Substitutions in a minibinder against a putative bacterial nucleic acid-binding protein

Our target was a putative nucleic acid-binding protein from bacteria, with this sequence: MNIIVDTSIVLAVALEEPEKTAIVEHTSGADISAPEVLTFEIGNALSAMCRRRQLSPEQVLAVHTVTQQIPIRLLSIDITGALNIALKFNIYAYDAYFLECAHTHGHPLMTLDRRMREVAAEMGIEVLE

We started from this 63-residue minibinder: MEEEEFERLKERFKRTSKATRSELEELTLEQRERLIRAGIPEERRRQARRDWYDERHGRRRDR

This is the structural model for those sequences.
């Protein structure tokens, strides 16, 4: 089974949040994929957490090394297709990149973002929980 | 990393938030996970991700 994960899933796992246990259980034995922009969003997220003084630089680096150990296949996206999704559903383009990726590849989506789950369902994308 | 050495690193990290890049690179995945749990309280880890979400979407979640 191939699963598209978004940045919220990867961060929850890498930050050792309570949701990690369920995520690992539901992704056991699956092939994990995401659009290439995931790597940049992780970097931006961790940098912002450090700027907010929620994590020290050393803590950021520790969390980042965990994200690098998650075996994720990075996929290209159709930015025009993603932008059309963002405009149609009035959502941020970064959310649309993951939705476009799941839609184009015909894979289920896993995300902690309620709005992304709603849009995915309207698009006919299977949403895992 | 050897387990006794890791335990000393973990206690230093928990107390000071300090670890070198070289030390971090020597950890197994399991050791990295243990380090994160010991060094960053759970509520802070959750709040950091929630704040990232709010910032990425602009004030949208809170209005």
């Amino acid at each position: 089974m191939n699963i598209i994960v978004d940045t919220s899933i990867v961060l929850a796992v890498a930050l050792e949040e309570p949701e990690k246990t369920a995520i690992v259980e539901h992704t056991s034995g699956a092939d994990i994929s995401a659009p290439e922009v995931l790597t940049f969003e992780i970097g931006n997220a961790l940098s912002a957490m450090c700027r907010r003084r929620q994590l020290s630089p050393e803590q950021v680096l520790a969390v980042h090394t965990v994200t690098q150990q998650i075996p994720i296949r990075l996929l290209s996206i159709d930015i025009t297709g993603a932008l059309n999704i963002a405009l149609k559903f009035n959502i941020y383009a970064y959310d649309a990149y993951f939705l476009e990726c799941a839609h184009t590849h015909g894979h289920p989506l896993m995300t902690l973002d309620r709005r992304m789950r709603e849009v995915a369902a309207e698009m006919g994308i299977e949403v895992l929980e | 990393m050897e387990e006794e050495e890791f335990e000393r690193l973990k206690e230093r990290f928990k107390r000071t938030s300090k670890a070198t890049r070289s030390e971090l690179e020597e950890l197994t995945l399991e050791q990295r996970e243990r380090l994160i749990r010991a060094g960053i309280p759970e509520e802070r880890r959750r709040q950091a991700r929630r704040d990232w979400y709010d910032e990425r979407h602009g004030r949208r979640r809170d209005r």

Every structure and binding change you will meet here was computed from predicted interfaces, not measured.

Let's begin with Leu24→Trp, in the binder's second helix, which was predicted to weaken binding. The leucine had only grazed the target's Glu58, Leu61 and Ala62. With tryptophan, the complex could not be modelled reliably, perhaps because the ring was too bulky. The starting design remained the parent, our best design so far.

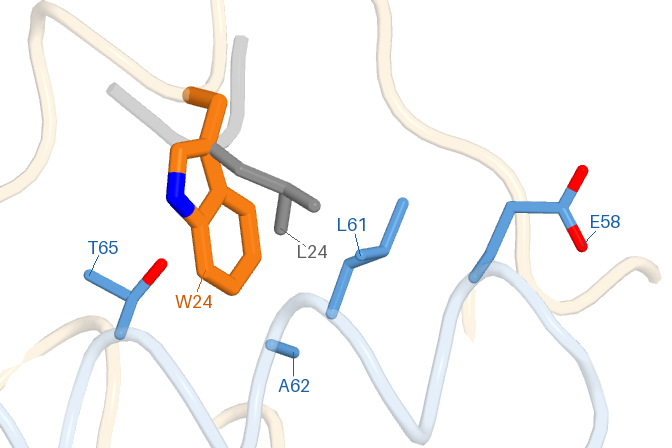
Leu24→Trp, with the old side chain in gray, the new one in orange, and target residues Glu58, Leu61, Ala62 and Thr65 in blue. The close-ups each come from a single predicted structure, whose polar contacts are dashed; the text goes by what most predictions agree on, which may be fewer bonds.

Thr20→Ser, in a binder loop, was predicted to be on par with the parent. Neither residue made lasting contact with the target, so losing a methyl group presumably mattered little. The parent stayed.

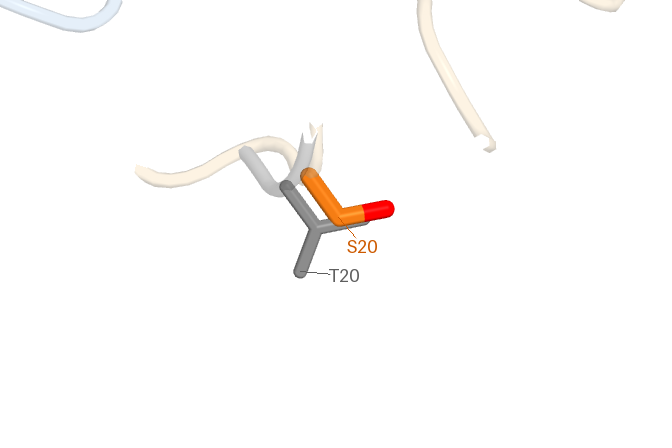
Thr20→Ser, with no target residue near enough to be drawn.

With Gly39→Leu, at the end of the binder's third helix, the modelled complex seemed much more loosely bound. Glycine's backbone had hydrogen-bonded to the target's Gln59, and the variant had no dependable placement. Glycine can adopt turns that other residues find costly, which may be why leucine failed to replace it.

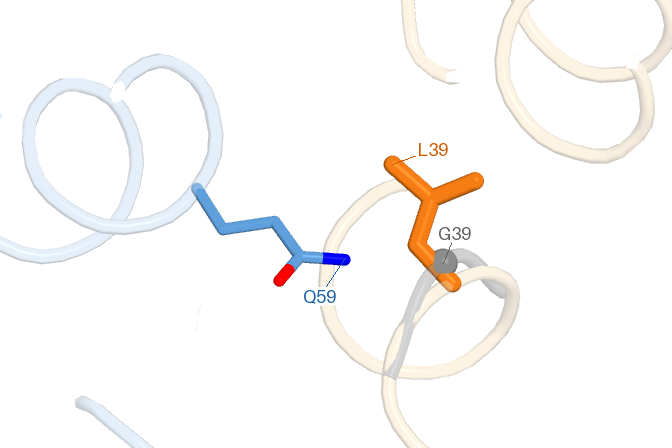
Gly39→Leu beside the target's Gln59.

Ala48→Lys, in the binder's fourth helix, weakened predicted binding. Alanine had nestled against the target's Met49 and Gln54. The lysine variant's position was uncertain, but a long, charged side chain plausibly did not fit there.

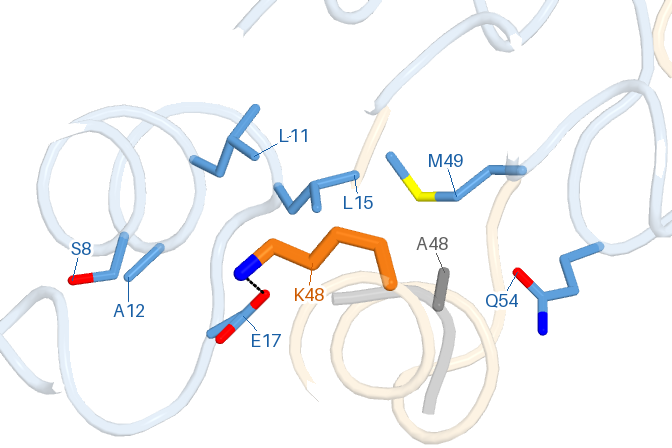
Ala48→Lys among target residues including Leu15, Met49 and Gln54.

Next door, Arg49→Tyr gave what was predicted to be a far better binder. Arginine had lain against the target's Leu11, Ala12 and Glu17, forming a salt bridge with the glutamate. Tyrosine gave up that bridge but still touched those residues, reached Leu15, and hydrogen-bonded to the backbone of Ser8. An aromatic ring with a polar tip seems to have suited this largely hydrophobic patch, though contacts also shifted elsewhere. This variant became the parent.

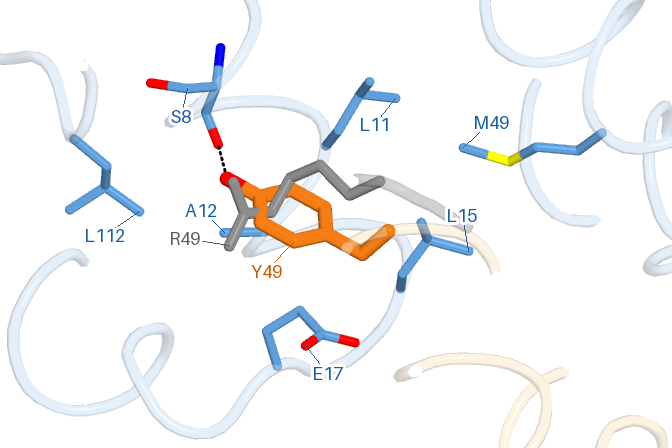
Arg49→Tyr among target residues including Ser8, Leu11, Ala12, Leu15 and Glu17.

With Arg45→Asn and Arg56→Gln together, both in the fourth helix, the computed complex seemed far looser. Arg45 had rested on the target's Leu15 and hydrogen-bonded to its backbone, while Arg56 had formed salt bridges with Glu41 and Asp95. No trustworthy arrangement emerged for the variant. Shorter, neutral side chains may have lacked the reach and charge, but we could not tell which substitution was responsible.

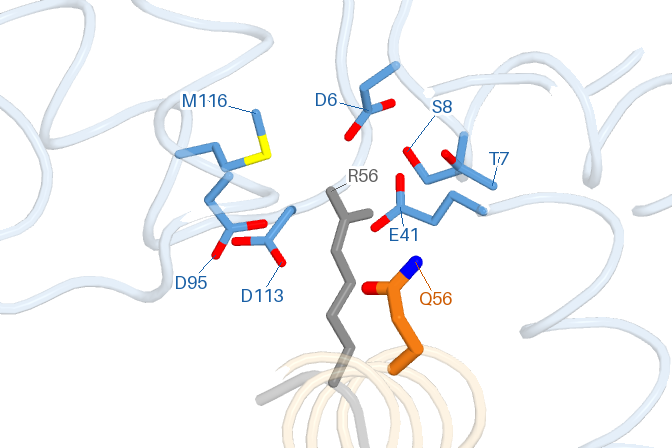
Arg56→Gln near target residues including Asp6, Glu41, Asp95 and Asp113.

Arg32→Glu, in the third helix, was expected to weaken binding. Arginine had leaned on the target's Thr65 and Gln69 and hydrogen-bonded to the Thr65 backbone. Glutamate lost all that and put a negative charge near the target's Glu58, a likely source of repulsion. The binder's Phe13 and Ser17 also let go of Gln59. We kept the parent.

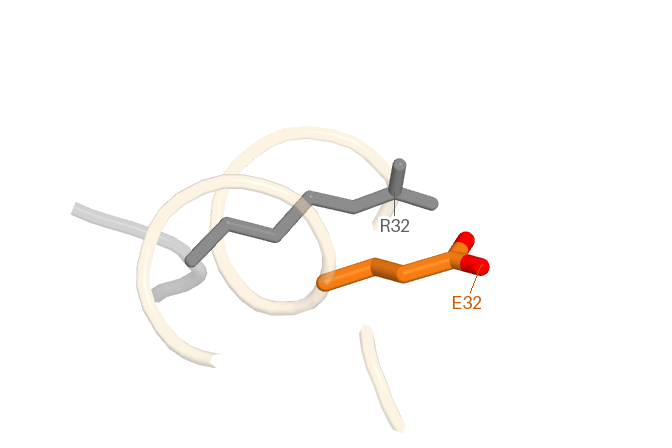
Arg32→Glu, with the old binder laid onto the new pose and no target residue close enough to draw.

Ser17→Tyr, in the loop after the first helix, made a much poorer binder in the prediction. Serine had hydrogen-bonded to the target's Gln59, whereas tyrosine merely lay against it. Its hydroxyl sits much farther from the backbone and was probably misplaced for that bond.

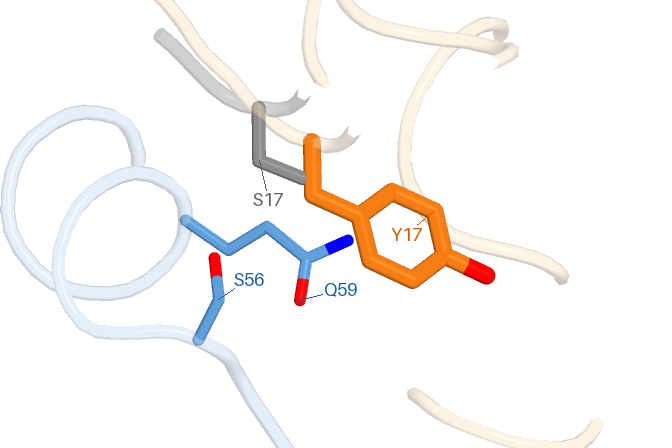
Ser17→Tyr beside the target's Ser56 and Gln59.

With Ala48→Gly, the modelled complex seemed far less tightly held. Alanine's contact with the target's Met49 and Gln54 faded to a light brush, and the binder's Arg44 and Trp52 lost Gln54 and Met49, respectively. Glycine probably left a gap and may have destabilized the helix. Taken with the lysine result, this suggested a space about the size of a methyl group.

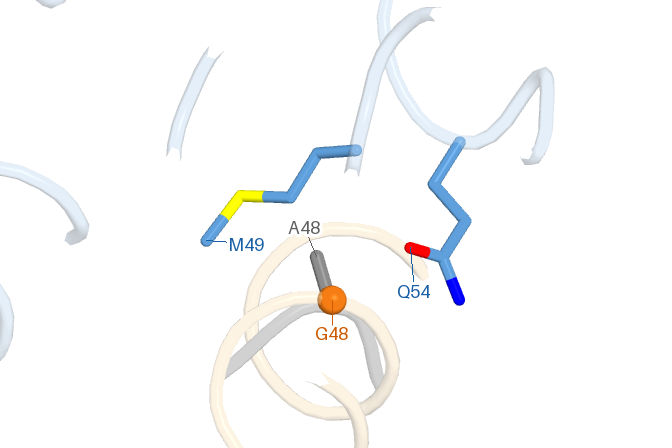
Ala48→Gly beside the target's Met49 and Gln54.

Thr20→Ser combined with Glu33→Gln, in the third helix, strengthened predicted binding. Position 20 again stayed clear of the target. Glu33 had formed a salt bridge with the target's Lys20 but sat near the like-charged Glu16. Glutamine only skimmed these residues, along with Val13 and Val66. Since Thr20→Ser alone had been neutral on an earlier parent, relief of that repulsion was the likelier explanation, although Gln33 was never tried alone. Both substitutions were carried forward.

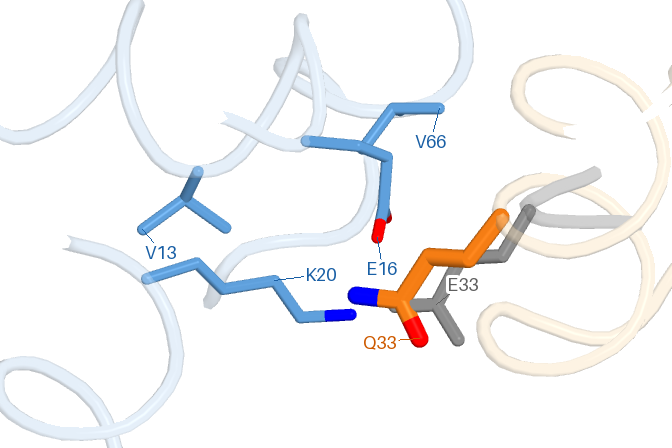
Glu33→Gln near the target's Val13, Glu16, Lys20 and Val66.

Leu24→Trp, now on this parent, was predicted to be a poorer binder. Both leucine and tryptophan sat against the target's Ala62 and Thr65. The binder's Leu29 gained a backbone hydrogen bond to Gln69, but its Phe13 lost contact with Gln59. The larger ring may have disturbed its neighbours without finding any new surface itself.

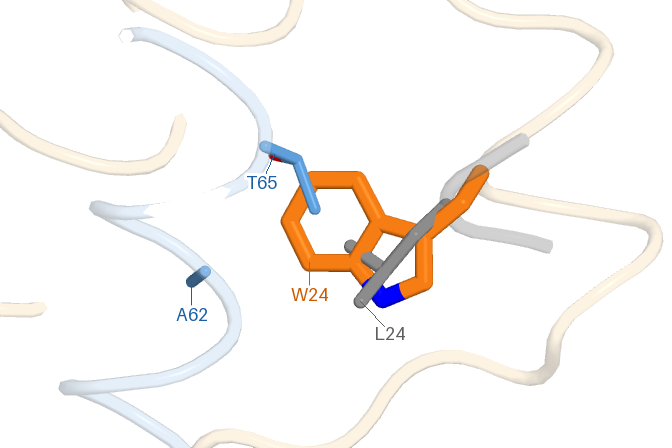
Leu24→Trp against the target's Ala62 and Thr65.

With Arg44→His, in the fourth helix, the computed complex seemed about as tightly bound. Arginine had rested on the target's Gln54, which histidine scarcely reached. The binder also lost backbone hydrogen bonds from Gly39 to Gln59 and from Arg46 to Glu17, so the contacts did not explain the even result. The parent stayed.

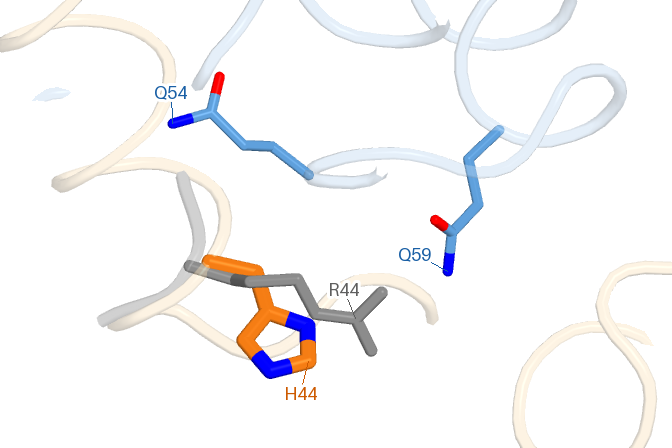
Arg44→His near the target's Gln54 and Gln59.

Phe13→Tyr, in the first helix, sharply weakened predicted binding. Phenylalanine had pressed against the target's Gln59 and Ala62, while tyrosine only brushed them and Glu58. The binder's Leu24 also came away from Ala62 and Thr65, and its Arg32 lost the hydrogen bond to Thr65. Apparently there was no room, or no partner, for the added hydroxyl.

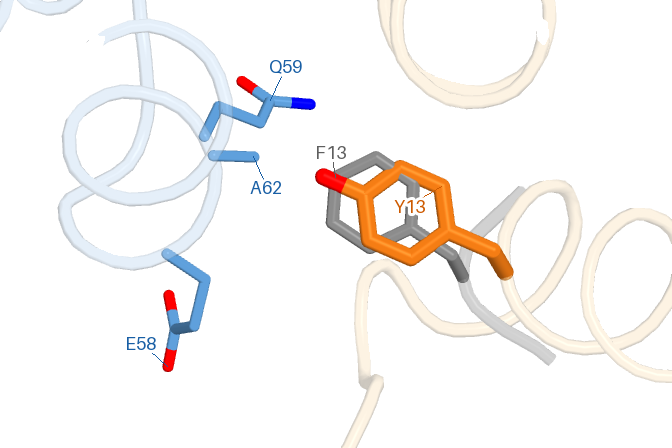
Phe13→Tyr near the target's Glu58, Gln59 and Ala62.

Arg37→His, in the third helix, was expected to bind far more poorly than the parent. Arginine had lain along the target's Glu16 and formed a salt bridge with it, despite the positive Lys20 nearby. Histidine, shorter and mostly uncharged, held no steady contact, which suggested that length and charge mattered here.

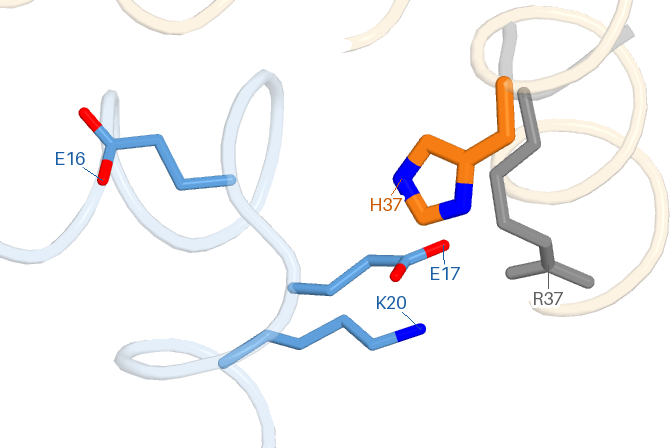
Arg37→His near the target's Glu16, Glu17 and Lys20.

With Tyr53→Met, in the fourth helix, the modelled complex seemed just as tightly bound. Tyrosine had touched the target's Asp113 and hydrogen-bonded to the backbone of Leu112 and Arg114. Methionine settled against Ser8 instead, and the binder's Trp52 picked up Glu41. The new contacts may have offset the lost bonds. We kept tyrosine.

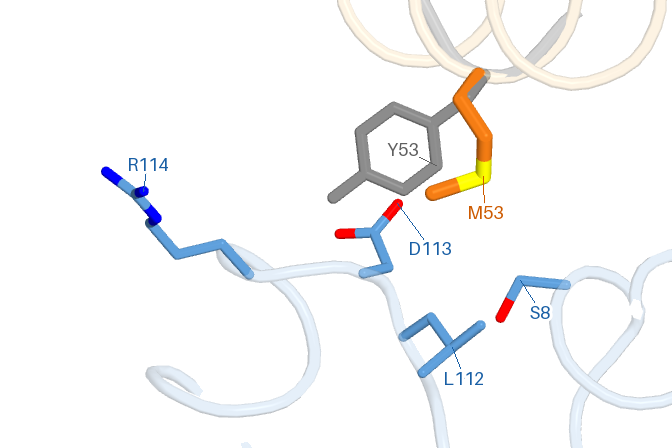
Tyr53→Met among the target's Ser8, Leu112, Asp113 and Arg114.

Arg32→Leu was predicted to strengthen binding. Leucine gave up arginine's hydrogen bond to the target's Thr65 backbone but kept its contact with Thr65 and Gln69. Nearby, the binder's Leu27 gained a backbone hydrogen bond to Gln69, and its Phe13 and Leu24 shifted toward Glu58 and Leu61. Together with the glutamate result, this suggested that nonpolar contact served the site better than charge. This variant became the parent.

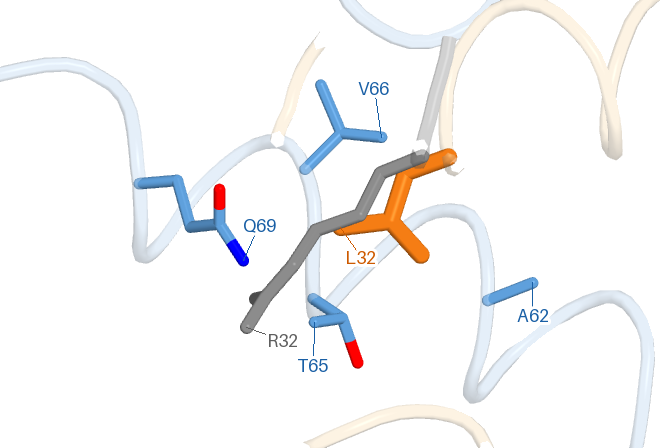
Arg32→Leu beside the target's Ala62, Thr65, Val66 and Gln69.

Gln33→Phe with Arg44→Ala gave a poorer predicted binder. Gln33 had touched the target's Glu16, whereas phenylalanine met Val13, Ala14, Thr21 and Ile70, and the binder shifted its pose. Alanine still touched Gln54, as arginine had. The binder's Phe13 slid from Glu58 and Gln59 to Ala62, Val63 and Val66, and its Ser17 lost the hydrogen bond to Gln59. The new hydrophobic contacts apparently did not repay that move, though neither substitution could be blamed individually.

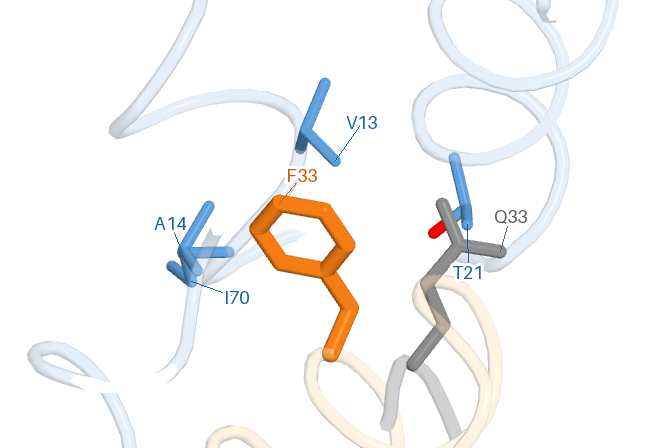
Gln33→Phe near the target's Val13, Ala14, Thr21 and Ile70, with the old binder laid onto the new pose.

The best design overall therefore carried Thr20→Ser, Arg32→Leu, Glu33→Gln and Arg49→Tyr. Its interface was modelled with confidence, and it was predicted to bind far better than the starting design. Here is its sequence: MEEEEFERLKERFKRTSKASRSELEELTLEQLQRLIRAGIPEERRRQAYRDWYDERHGRRRDR

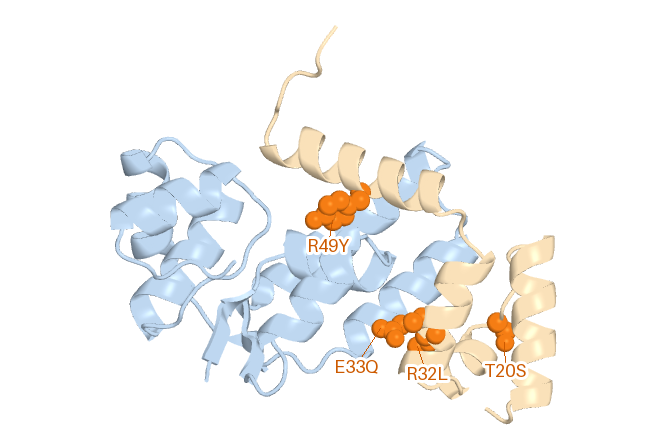
The final complex, with the target in pale blue, the binder in pale orange, and side chains that differ from the start as orange spheres.

So what did this target want? Along the binder's fourth helix, the predictions favored tyrosine at 49, over the target's Leu11, Ala12 and Leu15, and alanine at 48, against Met49 and Gln54. The binder's Trp52 lay against the same region, though it was never varied. Arginines at 45 and 56 looked worth keeping, the latter facing a cluster of acidic target residues, but they were only tested as a pair.

Around the target's Gln59, the predictions favored phenylalanine at binder position 13, hydrogen-bonding serine at 17 and glycine at 39. Farther along that target helix, they favored leucine at 24 and 32. Facing the target's Glu16, they favored arginine at 37 and probably neutral glutamine at 33. Positions 20, 44 and 53 tolerated serine, histidine and methionine, respectively.

What the predictions argued against was extra bulk at 13, 17, 24, 39 or 48, stripping the methyl group from 48, trading away the arginine at 37, and placing negative charge near the target's Glu58 or, probably, its Glu16.